Designing a minibinder against a Pseudomonas nucleotidyltransferase domain

How does a small protein hold on to a surface that is part grease, part charge and part bare backbone? Hydrocarbon is happy to be buried, but a polar group gives up its water only when it is offered a suitable partner. That is the problem posed by our target, a nucleotidyltransferase domain-containing protein from Pseudomonas. Every structure and binding effect you meet here is computed, and none is measured.

Here is the target: MINSYKEDLSYKEDLLIYGFGSYFNGRTEFQDIDLLIVHDNTDEKSCTFAIKLKEIFSTQINDAHISILSKKEVMQLDFIRKSKSILIGSVSSNAMSIEAIAIREKIIGQHPAPSRNTHNVEM

And here is the starting binder, 64 residues long: MKIEVRYPRPPKEIPPEKLKKYVEKAIEIVKEEVEEDENATIVVISDNLYIFWPNGEMKQYRLN

Predicted starting complex, target first:
Amino acid sequence: MINSYKEDLSYKEDLLIYGFGSYFNGRTEFQDIDLLIVHDNTDEKSCTFAIKLKEIFSTQINDAHISILSKKEVMQLDFIRKSKSILIGSVSSNAMSIEAIAIREKIIGQHPAPSRNTHNVEM
Amino acid sequence: MKIEVRYPRPPKEIPPEKLKKYVEKAIEIVKEEVEEDENATIVVISDNLYIFWPNGEMKQYRLN
Repeated sequence: MINSYKEDLSYKEDLLIYGFGSYFNGRTEFQDIDLLIVHDNTDEKSCTFAIKLKEIFSTQINDAHISILSKKEVMQLDFIRKSKSILIGSVSSNAMSIEAIAIREKIIGQHPAPSRNTHNVEM
Repeated sequence: MKIEVRYPRPPKEIPPEKLKKYVEKAIEIVKEEVEEDENATIVVISDNLYIFWPNGEMKQYRLN
């Protein structure tokens, strides 16, 4: 109880959102929307932000495959280069709900056509 | 073949019994998709399996 004030008030971060795979690499055919959330570190608060953001995107984006890595893990795996990820944007831990909507709009805007296709409109 | 298994941060995202099941499924997929003499990098992050080949190709699979 006494520790909750200190933890909540003293910490915030910007989480980075990357896209990779065929959806983001200019191909006309894709099956899934591949996303990577990059958060600051392995502290419990940073991990909690990442989990919550993944939950938000999972409810808002059909067929999303979402991975979570800390900044150190991204560097250790060389994941951004190996997966050819592109940066979509960032989400502040203090405003995840509203900023996630803006990121969703950027993601959906990559492929404007299939809103009338039966596969993509059946959310 | 180089295998780099990364368990996720955050550590509580996936219960341990599910993570074990995901790793077992990943092993089965790798056996079918990667020859023993291939130089592929295998990465498991949460419920996702990624296979990277030196030629720059990548395949991914969901494990849940």

The binder's strands and loops lie against a target strand that includes H65 to L69, and against the helices nearby. Each round makes substitutions in the best design so far, which we call the reference.

We begin with R to I at position 6, in the binder's first strand, and owing to it the modelled complex strengthens. Arginine leans on the target's L77, while isoleucine reaches L69 and E73 as well. A branched hydrocarbon plausibly suits those leucines, although contacts also shift in the binder's adjoining loop. This variant becomes the reference.

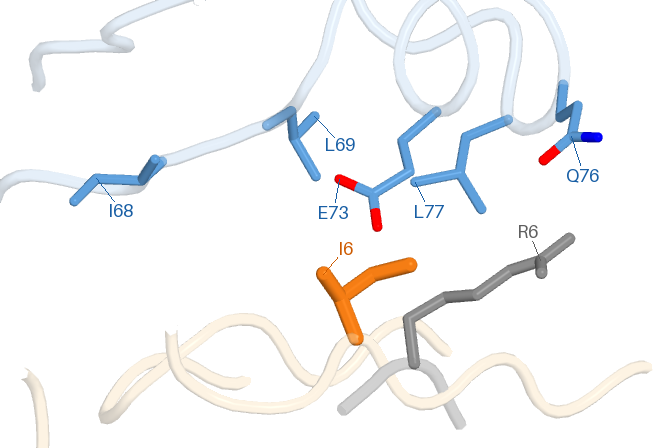
R to I at position 6 near target L69, E73 and L77, with the old side chain gray, the new one orange and target residues blue. The close-ups each come from a single predicted structure, whose polar contacts are dashed; a bond that most other predictions lack is treated as absent in the text.

Round two changes T to E at position 41, F to I at 52 and Q to K at 60, in the second, third and fourth strands. The predicted outcome is an improvement. Threonine only grazes the target's K82, whereas glutamate forms a salt bridge with it. Isoleucine keeps phenylalanine's contact with K82 but gives up F79 and S83. Lysine trades glutamine's hydrogen bond to target D34 for salt bridges with D32 and D34, and engages H65. Matching charges is an attractive explanation, but we cannot divide the credit. All three substitutions go forward.

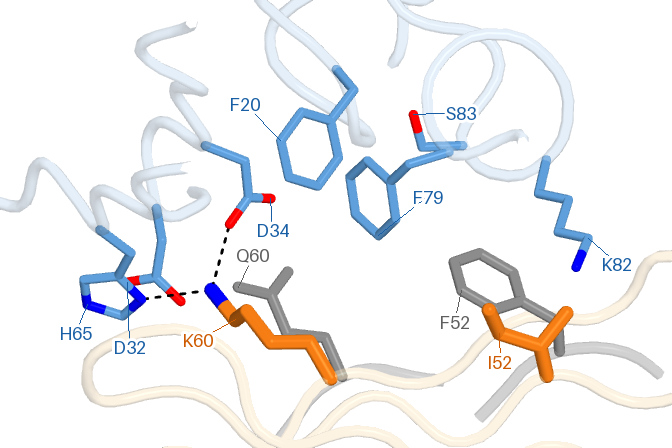
Q to K at position 60 and F to I at 52, with target D32, D34, H65, F79 and K82.

With E to N at loop position 13, the predicted grip loosens greatly. Glutamate rests on the target's I51 and pairs with K54; asparagine, shorter and neutral, finds no lasting partner. The binder's D47 also loses its bridge to K54, so this lysine seems to matter. We keep the glutamate.

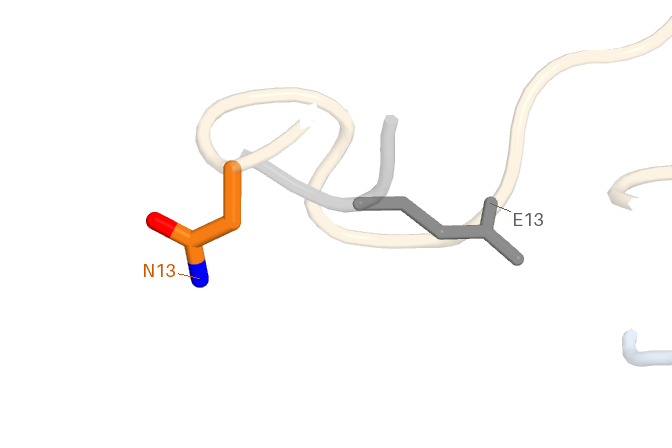
E to N at position 13, with the old binder laid onto the new pose and no target residue close enough to draw.

Y to M at position 50, in the third strand, severely compromises predicted affinity. Tyrosine sets its ring against the target's F20 and F79 and hydrogen bonds to S67. Methionine has neither ring nor hydroxyl, a likely reason why the complex can no longer be placed reliably. The reference stands.

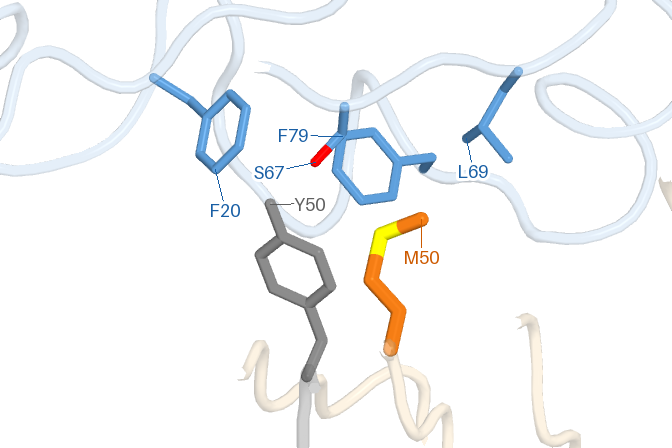
Y to M at position 50, with target F20, S67, L69 and F79.

Next come K to R at loop position 12, I to T at 45 in the second strand, and Y to F at 50. The computed verdict is destabilizing. Lysine merely brushes target E44 and I51, and arginine holds nothing steadily. Threonine exchanges isoleucine's packing on S67, L69 and F79 for a hydrogen bond to the I68 backbone. Phenylalanine keeps the aromatic contacts but cannot bond to S67. Either loss could be responsible, and we discard the set.

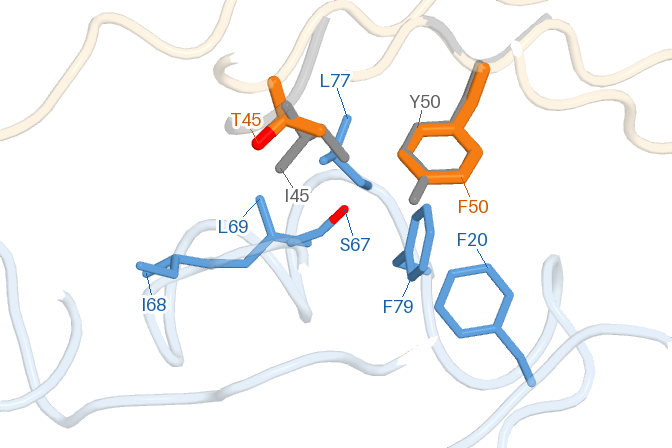
I to T at position 45 and Y to F at 50, with target F20, S67, I68, L69 and F79.

Think of I to R at position 6 as a large upgrade to predicted binding. By now the isoleucine has no stable contact, while the restored arginine lies along the target's L69 and E73, forms a salt bridge with E73 and hydrogen bonds to Q76. The binder's I45 also gains a backbone hydrogen bond to S67. Why does round one point the other way? The substitutions of round two may have altered how the binder sits, and with it what this position can reach. This is our new reference.

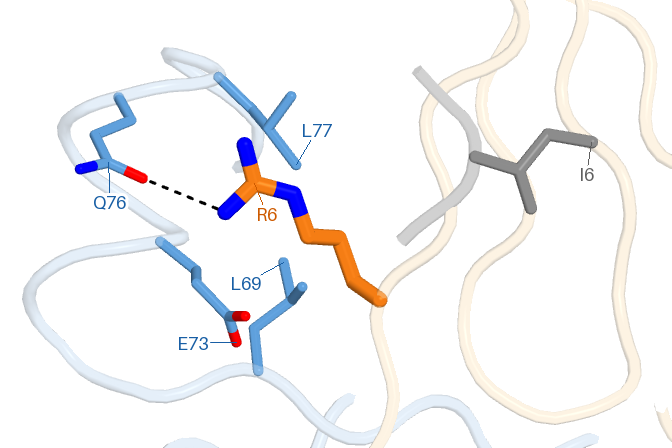
I to R at position 6, with the old binder laid onto the new pose, near target L69, E73, Q76 and L77.

Owing to I to K at position 52, the modelled complex weakens sharply, and its arrangement becomes uncertain. Isoleucine, like the original phenylalanine, packs against the target's K82. A lysine here would put like charges side by side, which may be the trouble. Isoleucine stays.

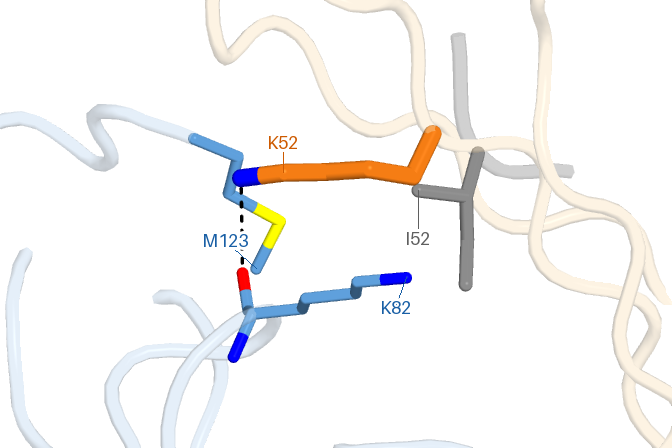
I to K at position 52, with target K82 and M123.

Now we change P to D at loop position 8, and the predicted result is a decline. Proline nestles against target C47, I51 and I68. Aspartate retains I51 and I68 and gains a salt bridge with K54, but the binder's E13 loses its own hold on K54 and I51. The new bridge apparently just replaces an old one, while the loop loses a stiff, nonpolar residue. We keep proline.

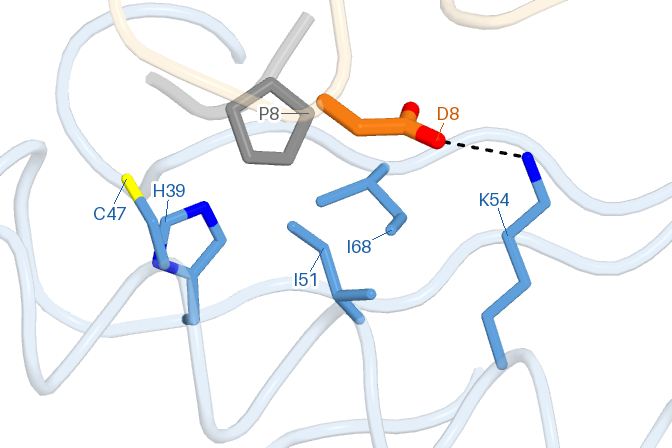
P to D at position 8, with target C47, I51, K54 and I68.

Going from K to Q at position 60 loosens the computed grip dramatically, leaving no trustworthy placement. Glutamine cannot reproduce lysine's salt bridges with target D32 and D34. The starting design does dock with glutamine, so the dependence may belong to the present background, but here lysine's contribution is isolated. It remains.

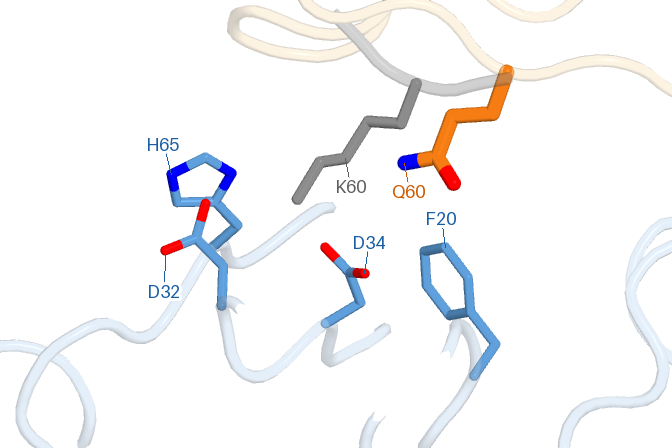
K to Q at position 60, with target D32, D34 and H65.

Together, P to K at loop position 11, I to Y at 45 and R to L at 62 in the fourth strand badly compromise predicted affinity. In the reference, proline covers target T48 and I51, isoleucine sits on S67, L69 and F79, and arginine lies against H65. Tyrosine may be too bulky, but without a dependable model of the variant we cannot assign blame. None is kept.

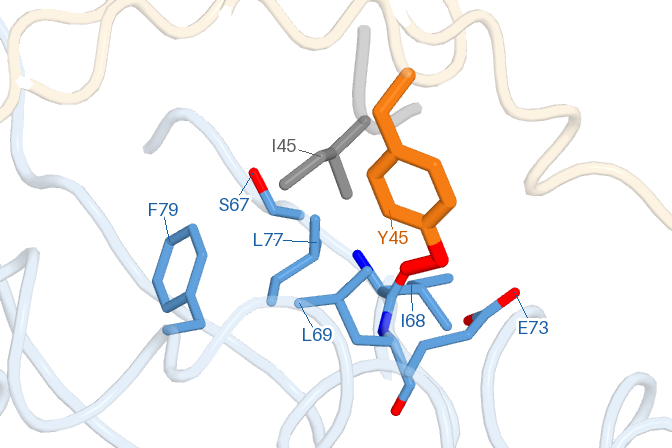
I to Y at position 45, with target S67, I68, L69 and F79.

For N to S at position 48, in the third strand, the computed verdict is strongly destabilizing. Asparagine hydrogen bonds to the target's S67 and to the backbone of I66. Serine, probably too short, scarcely reaches S67, and the backbone bond from binder I45 disappears too. Asparagine stays.

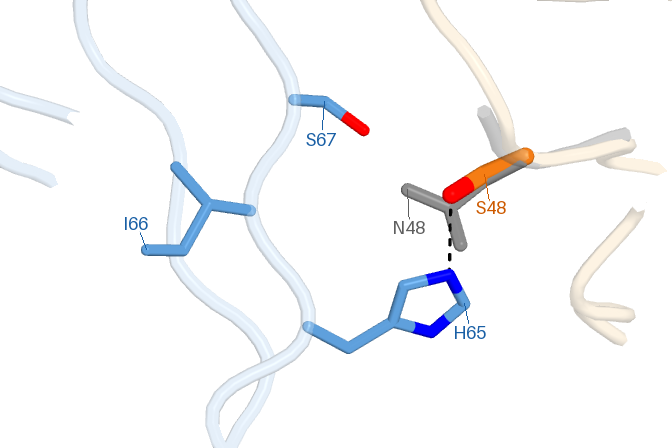
N to S at position 48, with target H65, I66 and S67.

You can think of S to T at loop position 46 as a major downgrade to predicted binding. Threonine preserves serine's hydrogen bond to the target's I68 backbone, but not its packing on S67. Meanwhile, binder I45 loses its bond to S67, and N48 its bond to I66. One extra methyl seems enough to disturb this close fit, so we retain serine.

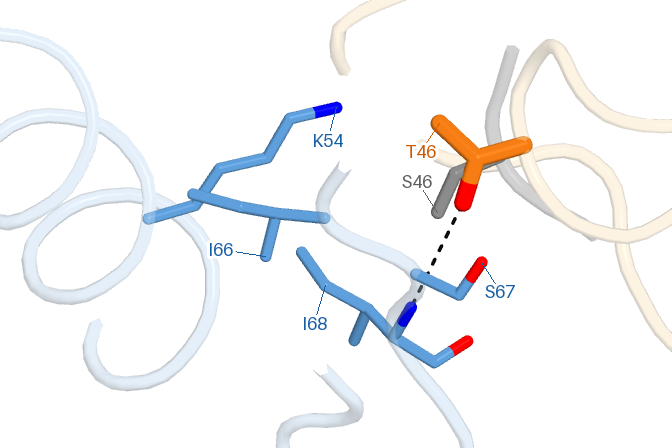
S to T at position 46, with target I66, S67 and I68.

Owing to E to W at position 41, I to S at 45 and R to Y at 62, taken together, the predicted complex is far weaker and cannot be positioned with confidence. Tryptophan cannot form glutamate's bridge to target K82, serine offers little to L69 and F79, and tyrosine replaces the arginine beside H65. Their separate effects are unknown, and the reference is unchanged.

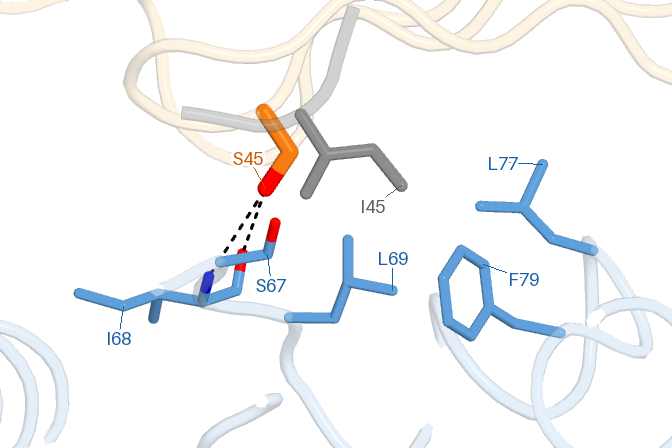
I to S at position 45, with target S67, L69 and F79.

We change E to K at position 13, and predicted binding declines steeply. Lysine still touches the target's I51, but the salt bridge to K54 is gone, and binder R6 lets go of L69 and E73. Since neutral asparagine also fares poorly, the missing negative charge is the likeliest common cause. Glutamate stays.

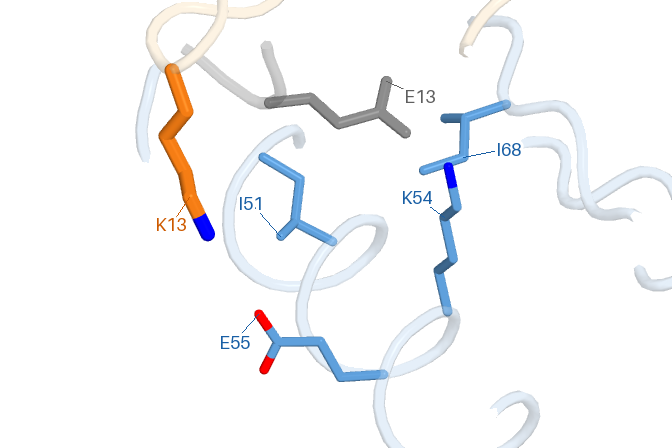
E to K at position 13, with target I51, K54, E55 and I68.

With K to R at position 2, near the binder's amino terminus, the modelled grip loosens. Neither residue makes lasting contact with the target. Binder P11 slips off T48 and I45 loses its bond to S67, but the local contacts do not explain why. We leave lysine in place.

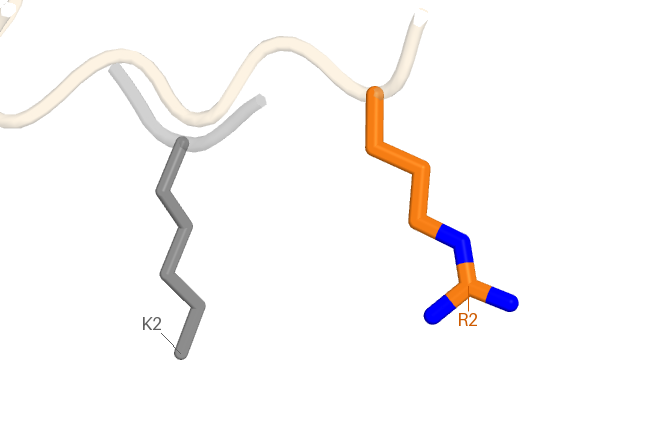
K to R at position 2, with the old binder laid onto the new pose and no target residue close enough to draw.

N to D at position 48 heavily compromises predicted affinity. Aspartate only skims target H65 and S67, losing asparagine's hydrogen bonds, and binder I45 comes away from S67. Aspartate has about the same size but no side-chain hydrogen to donate. Taken with serine, this suggests the position needs both reach and a donor. We keep asparagine.

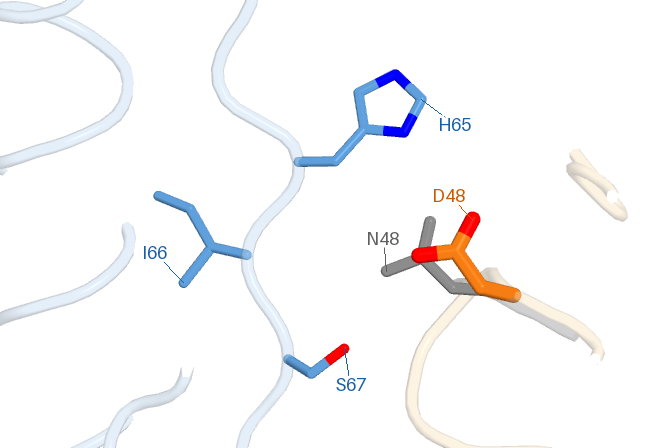
N to D at position 48, with target H65, I66 and S67.

The best design overall is therefore the one from round six: MKIEVRYPRPPKEIPPEKLKKYVEKAIEIVKEEVEEDENAEIVVISDNLYIIWPNGEMKKYRLN

It differs from the start by T to E at 41, F to I at 52 and Q to K at 60. Its predicted binding is far better, and its interface is modelled with confidence.

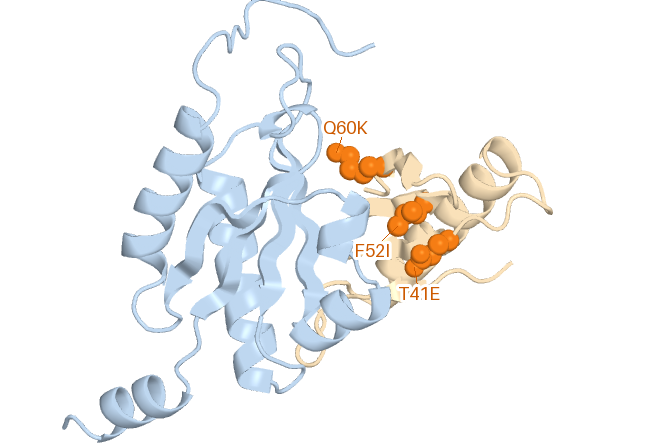
The final complex, target pale blue and binder pale orange, with side chains that differ from the start as orange spheres.

So what does this target want? Along its I66 to I68 strand, the predictions favor a precise polar fit, with a small serine at binder position 46 and an asparagine at 48. Beside that, they favor tyrosine at 50 against target F20, F79 and S67, and proline at 8 against C47, I51 and I68. Isoleucine at 45 covers target L69 and F79, though it is never varied alone.

Around this core, the predictions favor complementary charges: glutamate at binder position 13 for K54, lysine at 60 for D32 and D34, and, in this background, arginine at 6 for E73. Target K82 is met by glutamate at 41, whose own contribution is not isolated, and by a nonpolar residue at 52. They disfavor positive charge beside the target's lysines, a new salt bridge that displaces an existing one, and even small changes to the residues that hydrogen bond to the target's backbone.